Designing a minibinder against an ascorbate-specific PTS system EIIA component

The target, an ascorbate-specific PTS system EIIA component from Actinomycetota: MSLRRLAEAFADNSIRVKAAALDREHAIELAGDLLVASGRTTPEYTASMVDVLDSHGPYFVIAPGIALAHAKPSEFVLSTGLSLLTLAEPIVFGNDANDPVELVFGLCAIDHNSHIEMLAELSTLLSDNDAVNILLNAGDTEQIRSIFE

The starting design, a minibinder of 92 residues: SLERVLELLIEFGEQNIERTERVIGNPSKRDVEVFKLMVDVIRGYLAQMEEPDEPVKRRLYRKLKRVLRRLERLLARAQRRYEELERERRRQ

Predicted complex (target, then binder):
């Protein structure tokens, strides 16, 4: 079970449940701001995530109802980690097969090795149907964190 | 280092070949989308690379390409199988 690495990836203040987001850009900003609030990145990384969205928006949707926002490793990343945002109202990201989005992961990595390792952990999580169902239906952060304990 | 990146990508790909094979007969929509993500990660890293000249790195690079081709074949099979299952479900 590799979920211990995911638990470490989610620092304090990295999870927000039932967030009110206006559109996909706002949702990405909120996910990036959780990385800032948890001490993982500077605010410039959030801007980098939004820039990628403008050119690659539909590709951010990585599973039914789930988006992943990230940018390249850079000086704006202080430590590798994740944020998670569940949405009060689903948002269209432009991926017909998987819209609307209910969950947004933010991902930051200090280098390519940690980026690949974090993506591998995330793919393991997304392959676990029970874990994903908990994420989609969670009412508070404790329910989400219980997946990793 | 390039060698370590290639090793990690190979391990990532091989683990996901095993996952794909376990569900290939009855894949869910989520299975197919996770497999697409895995393929896209490897493609993304390879697109930023050229085949290395150094023999050890070149061997790893070529192995990674073989792993990717196998994942691509498994993804195609999983996608086709999922579509067959969806068509049958809609008729019932």
């Amino acid at each position: 079970m590799s979920l211990r690495r995911l638990a470490e990836a989610f620092a304090d203040n990295s999870i927000r449940v039932k967030a009110a987001a206006l559109d996909r850009e706002h949702a990405i900003e909120l996910a990036g701001d959780l990385l800032v609030a948890s001490g993982r990145t500077t605010p410039e990384y959030t801007a980098s995530m939004v820039d990628v969205l403008d050119s690659h928006g539909p590709y951010f949707v990585i599973a039914p109802g789930i988006a992943l926002a990230h940018a390249k490793p850079s000086e704006f990343v202080l430590s590798t980690g994740l944020s998670l945002l569940t949405l009060a109202e689903p948002i269209v990201f432009g991926n017909d097969a998987n819209d609307p989005v209910e969950l947004v992961f933010g991902l930051c990595a200090i280098d390519h090795n940690s980026h690949i390792e974090m993506l591998a952990e995330l793919s393991t999580l997304l392959s676990d149907n029970d874990a994903v169902n908990i994420l989609l239906n969670a009412g508070d952060t404790e329910q989400i964190r219980s997946i990793f304990e | 280092s390039l060698e370590r990146v290639l090793e990690l990508l190979i391990e990532f790909g091989e683990q996901n070949i095993e996952r794909t094979e376990r569900v290939i007969g009855n894949p869910s929509k989520r299975d197919v989308e996770v497999f697409k993500l895995m393929v896209d990660v490897i493609r993304g890293y390879l697109a930023q690379m050229e085949e290395p000249d150094e023999p050890v790195k070149r061997r790893l690079y070529r192995k990674l390409k073989r792993v990717l081709r196998r994942l691509e074949r498994l993804l195609a099979r999983a996608q086709r199988r999922y579509e067959e299952l969806e068509r049958e479900r809609r008729r019932q």

The site centres on a helical stretch of the target from H112 to S127, with N129 and V132 just beyond it. Alongside lie the target's strand residue L68 and its loop residues I62, A63, P64, A97 and N98. The binder faces this surface with its first two helices. All structures and binding changes described here are computed from modelled interfaces and have not been measured. Every replacement is in the binder, and each trial is made from, and compared with, the best design so far.

What happens with L to K at position 9 and R to K at position 19? Both sit in the first helix, where L9 rests against target I116 and R19 hydrogen-bonds to target T124.

Prediction: The pair is strongly disfavored by the calculation. The variant cannot be placed reliably on the target, so its contacts are unknown. A charge beside the nonpolar I116 may be costly, and lysine may not reproduce arginine's hydrogen bonding, but the effects cannot be separated.

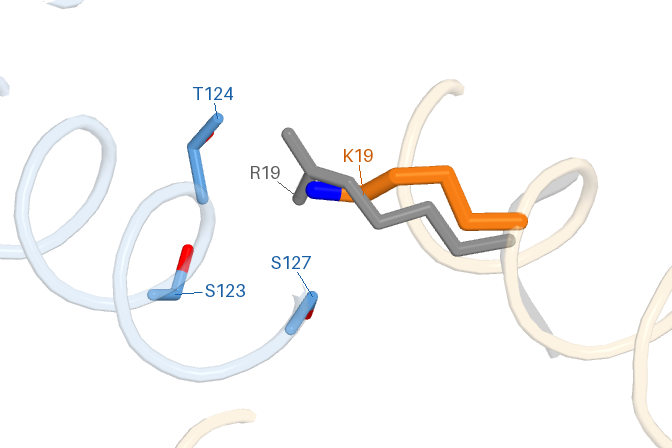
R to K at position 19, with the variant laid onto the earlier pose, showing the old side chain in gray, the new one in orange and target S123, T124 and S127 in blue. Each close-up shows one of several predicted models, with close polar atoms joined by dashes; the text follows the consensus of the predictions, so the two can differ.

How does the design respond to V to E at position 5 and R to M at position 19? In the first helix, V5 grazes target H112, N113 and I116, while R19 bonds to target T124.

Prediction: This trial is predicted to diminish binding, and the starting design stays. Again the binder's placement is uncertain. Methionine cannot donate arginine's side-chain hydrogen bond, and glutamate would bring a charge near target I116, so either might contribute.

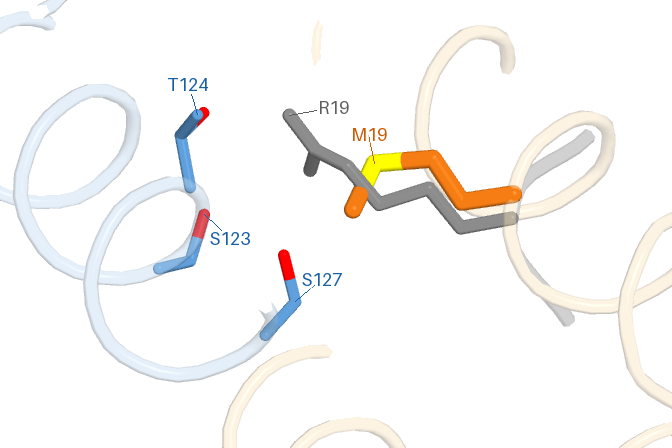
R to M at position 19, with target S123, T124 and S127.

What comes of V to L at position 34? This valine in the second helix lies against target L126.

Prediction: The replacement is predicted to boost binding greatly and is carried forward. L34 still meets target L126, while binder K29 gains contact with target A97 and binder R30 gains a hydrogen bond to the backbone of L126. Leucine reaches further than valine and suits a helix better, which may help this segment settle against the target.

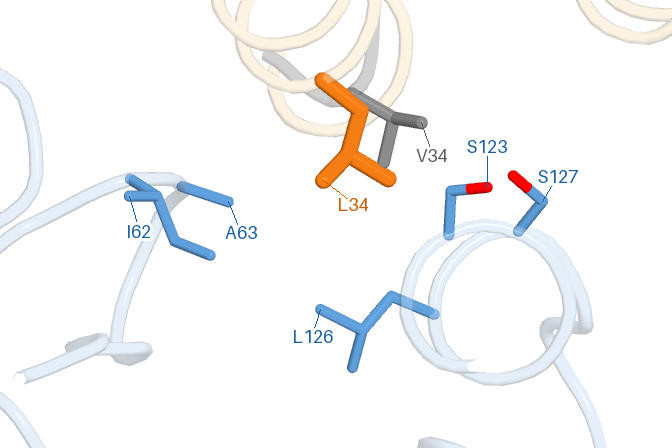
V to L at position 34, with target I62, A63, S123, L126 and S127.

What about L to W at position 37 with Q to E at position 48? In the second helix, L37 touches target I62, and Q48 has no lasting partner on the target.

Prediction: The calculation strongly favors the pair, and both join L34 in the best design so far. W37 keeps target I62 and also reaches L68, L119 and S123, whereas E48 stays out of the interface. Binder L34 picks up target A63, and binder R30 loses its new backbone bond. The broad indole ring plausibly fills a largely nonpolar hollow, although neither replacement is tested alone and the charge at 48 could also matter.

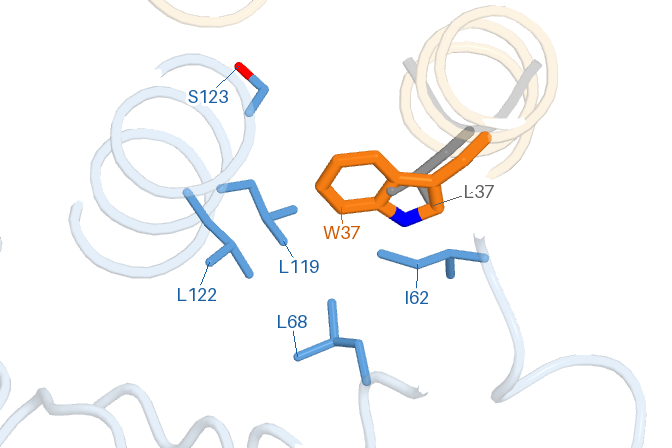
L to W at position 37, with target I62, L68, L119, L122 and S123.

What is the effect of E to Q at position 33? From the second helix, E33 lies along target A63, P64 and N98 and hydrogen-bonds to N98.

Prediction: The change is predicted to be neutral, and E33 is retained. Glutamine makes the same contacts, including the hydrogen bond. This suggests that the charge matters little when shape and polarity are preserved.

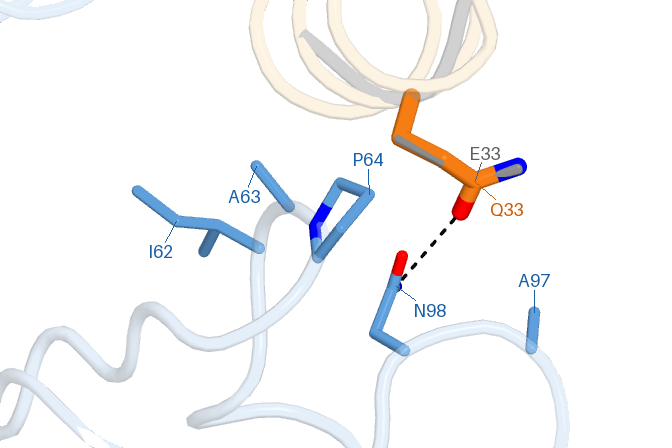
E to Q at position 33, with target I62, A63, P64, A97 and N98.

What follows from W to K at position 37 and Y to L at position 45? W37 spans target I62, L68, L119 and S123. Further along the second helix, Y45 touches target H112, H115 and I116 and hydrogen-bonds to both histidines.

Prediction: Together they are predicted to be highly deleterious, and neither is kept. No dependable binding arrangement emerges. Lysine would put a charge among nonpolar side chains, and leucine has no hydroxyl to offer the histidines, so both are plausible causes.

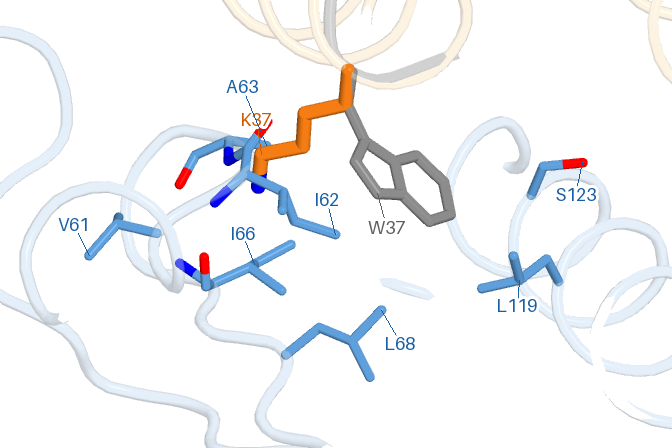
W to K at position 37, with the variant laid onto the earlier pose, near target I62, L68, L119 and S123.

How do L to K at position 9 and V to E at position 41 fare? L9 in the first helix meets target I116, and V41 in the second meets target L119.

Prediction: They are predicted to diminish binding sharply and are set aside. Each new side chain keeps its predecessor's partner, but binder R4 loses contact with target N113, binder K29 no longer rests against target A97, and binder Y45 loses its hydrogen bond to target H112. Holding charged groups against nonpolar ones probably costs them hydration with little in return, so a retained contact need not be a useful one.

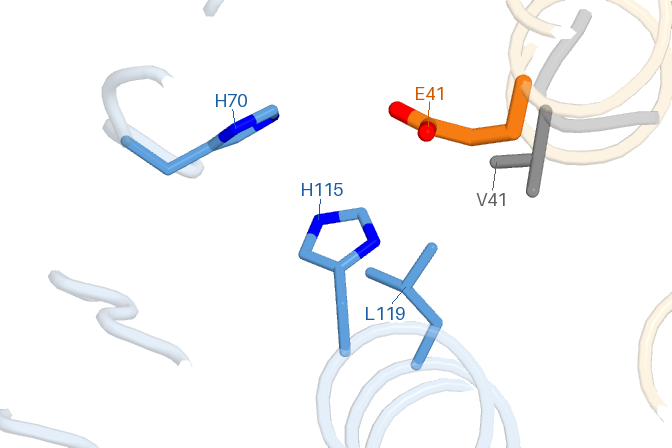
V to E at position 41, with target H70, H115 and L119.

What if R to M at position 30 accompanies Y to I at position 45? In the second helix, R30 hydrogen-bonds to target N129 and touches V132, while Y45 bonds to target H112 and H115 and touches I116.

Prediction: This variant is heavily disfavored by the calculation and is dropped. M30 turns to target P64 and I66, I45 retains only target I116, and binder L8 loses its contact with I116. The loss of hydrogen bonds at both ends of the site may explain the result, though their shares are unknown.

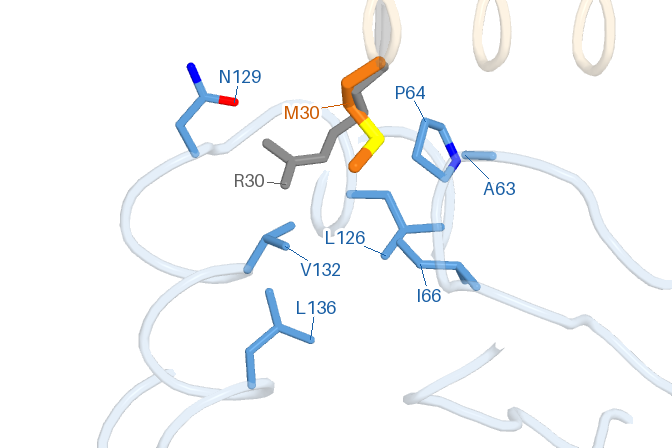
R to M at position 30, with target P64, I66, N129 and V132 among its neighbours.

How does R to L at position 30 combine with W to M at position 37? R30 engages target N129 and V132, and W37 sits among target I62, L68, L119 and S123.

Prediction: The combination is predicted to be strongly deleterious, leaving the best design so far unchanged. L30 keeps target V132 without the bond to N129, and M37 reaches only target I62. Binder K29, E33 and Y45 also give up interactions with target A97, A63 and H112, respectively. A missing polar anchor and a less well filled hollow could both loosen the second helix's fit.

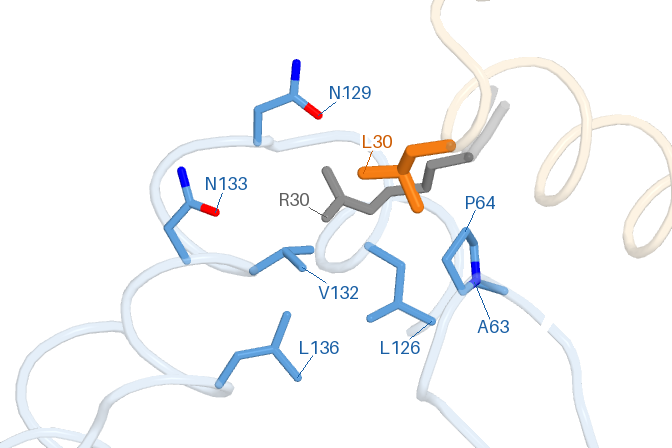
R to L at position 30, with target residues including L126, N129 and V132.

What results from R to M at position 4 and F to R at position 12? In the first helix, R4 touches target N113 and F12 covers target A120.

Prediction: The calculation strongly disfavors this trial, and it is not carried forward. M4 has no persistent contact. R12 touches target A120 and T124 and forms a salt bridge with target E121. Binder V5 gains target N113 and E117, binder L8 loses target N113 and I116, and binder R19 shifts its hydrogen bond to the backbone of T124. An exposed salt bridge may be poor compensation for the aromatic ring and the disturbed packing, though losing R4 could also contribute.

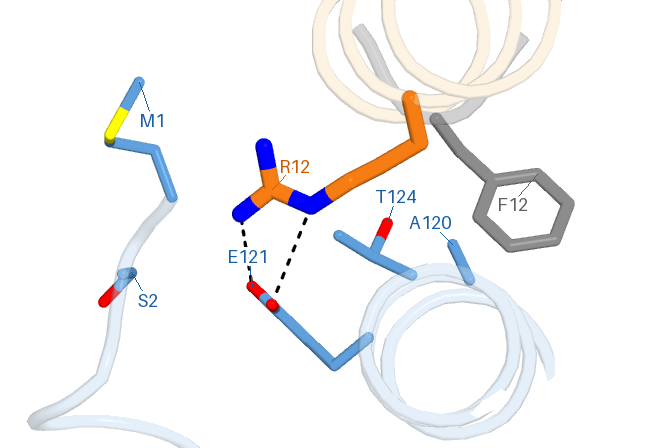
F to R at position 12, with the old binder laid onto the new pose, near target A120, E121 and T124.

What does S to G at position 1 do? S1 lies in the loop at the binder's tip and only brushes target N113.

Prediction: Its effect is predicted to be neutral, and serine stays. Glycine is just as marginal to target N113, so the serine hydroxyl probably contributes little.

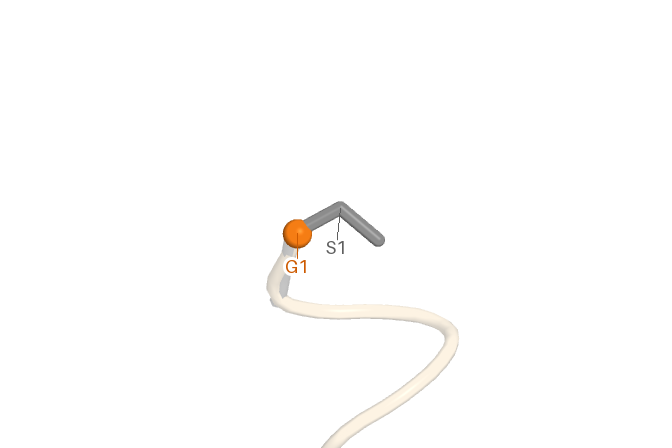
S to G at position 1, with no target residue close enough to be drawn.

How does L to F at position 34 fare? L34 in the second helix nestles against target A63 and L126.

Prediction: Phenylalanine is predicted to diminish binding greatly, so leucine remains. F34 touches target S123, L126 and S127 but leaves A63. Binder E33 also loses A63, while binder F12 gains target L119. With valine and phenylalanine both ranking well below leucine, this space seems to select for size and shape, the rigid ring perhaps nudging the helix off the target loop.

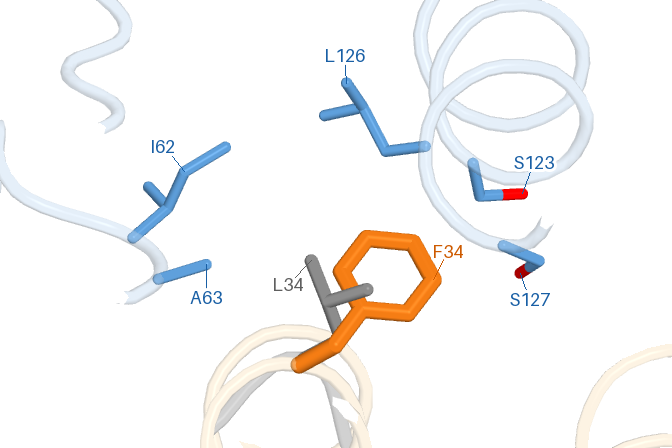
L to F at position 34, with target I62, A63, S123, L126 and S127.

What happens with K to F at position 29 and W to V at position 37? In the second helix, K29 lies against target P64 and A97 and bonds to the A97 backbone, while W37 contacts target I62, L68, L119 and S123.

Prediction: The pair is predicted to be severely deleterious and is discarded. F29 keeps the same neighbours without the hydrogen bond, and V37 touches only target I62. Binder E33 loses target A63 and P64, and binder L34 trades target A63 for S127. Valine is probably too small for the hollow, though the lost bond at 29 may matter too.

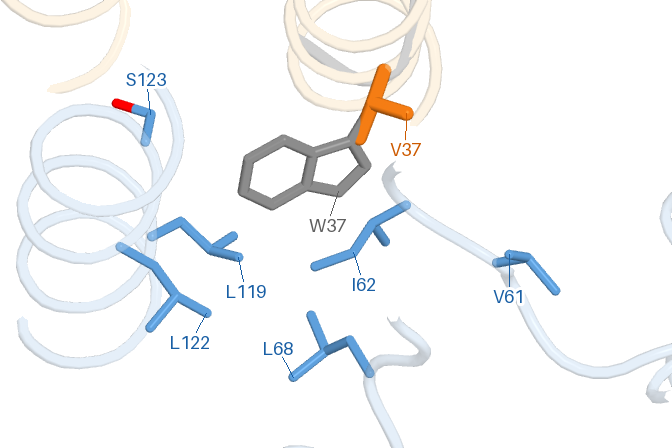
W to V at position 37, with target V61, I62, L68, L119, L122 and S123.

What about M to T at position 38 with V to F at position 41? In the second helix, M38 rests on target S123 and V41 on target L119.

Prediction: These replacements are disfavored by the calculation and are not kept. T38 scarcely reaches target S123. F41 spreads over target H115, I116 and L119, while binder Y45 loses its contact and hydrogen bond with H115. The new ring may crowd the tyrosine, and the shorter threonine may leave a gap.

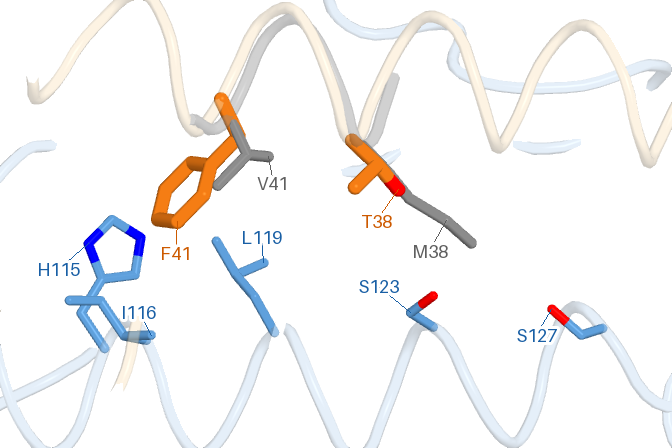
V to F at position 41 and M to T at position 38, with target H115, I116, L119, S123 and S127.

What is the effect of S to N at position 1, where the serine skims target N113?

Prediction: The calculation shows no clear preference, and serine is retained. Asparagine has the same faint contact, so its amide apparently finds no useful partner.

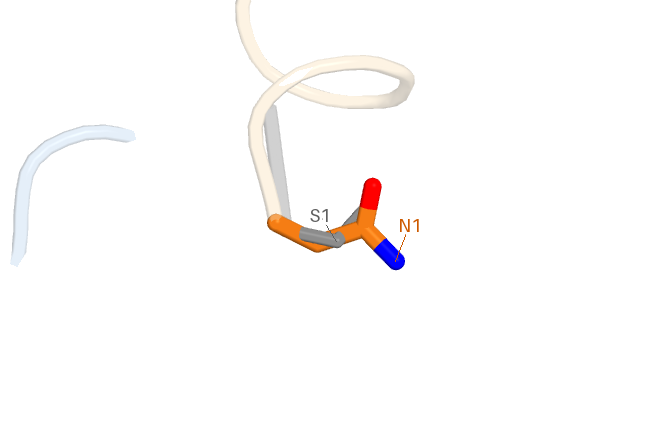
S to N at position 1, with no target residue near enough to show.

How does the design respond to S to E at position 1, at that same glancing contact with target N113?

Prediction: The replacement is predicted to be neutral and is not adopted. Glutamate also only grazes target N113. Taken with glycine and asparagine, this suggests that the position is too peripheral for its size or charge to count for much.

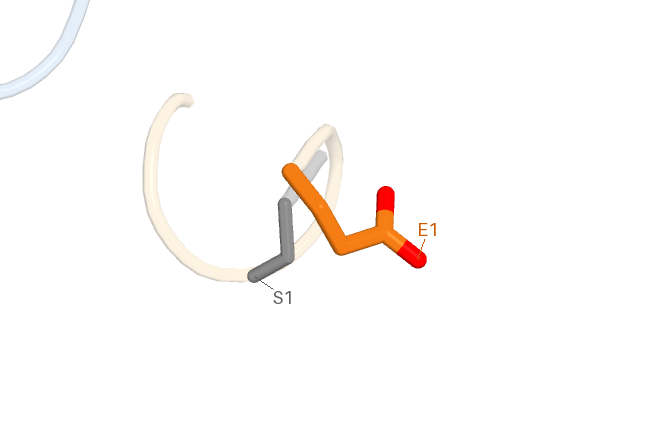
S to E at position 1, with no target residue within drawing distance.

The best design overall carries V to L at position 34, L to W at position 37 and Q to E at position 48. It is strongly favored by the calculation over the start, and its interface is modelled with confidence.

Its sequence is: SLERVLELLIEFGEQNIERTERVIGNPSKRDVELFKWMVDVIRGYLAEMEEPDEPVKRRLYRKLKRVLRRLERLLARAQRRYEELERERRRQ

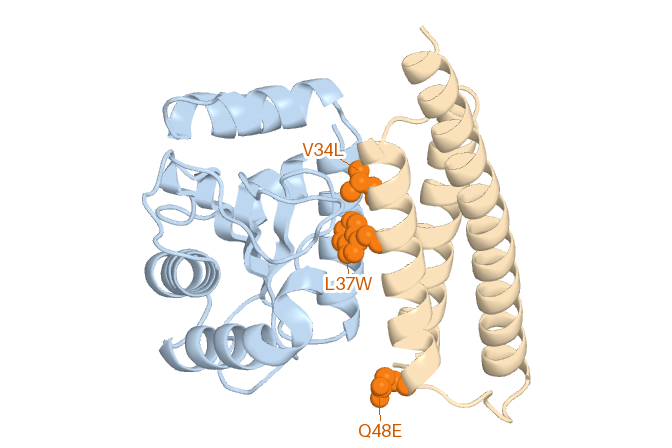
The whole final complex, with the target in pale blue, the binder in pale orange and the side chains that differ from the start as orange spheres.

What does this target want from a binder? The predictions favor a closely fitted nonpolar core on the binder's second helix. The clearest case is position 34, where leucine, facing target A63 and L126, outranks both a smaller and a larger side chain. The favored design has tryptophan at 37, reaching target I62, L68, L119 and S123, although all evidence there comes from paired replacements. Binder M38 and V41 extend this core, and L8, L9 and F12 in the first helix cover the target around I116 and A120.

Around the core, the predictions favor keeping side chains that form hydrogen bonds: binder Y45 to target H112 and H115, R30 to target N129, K29 to the backbone of target A97, and R19 to target T124 and S127. Glutamate or glutamine serves at binder position 33, and position 1 tolerates every replacement tried. The calculations argue against phenylalanine at 34 and, with the uncertainty of paired trials, against charges at 5, 9, 12, 37 or 41, smaller side chains at 37 or 38, a bulky ring at 41, and nonpolar substitutes for the hydrogen-bonding residues at the rim.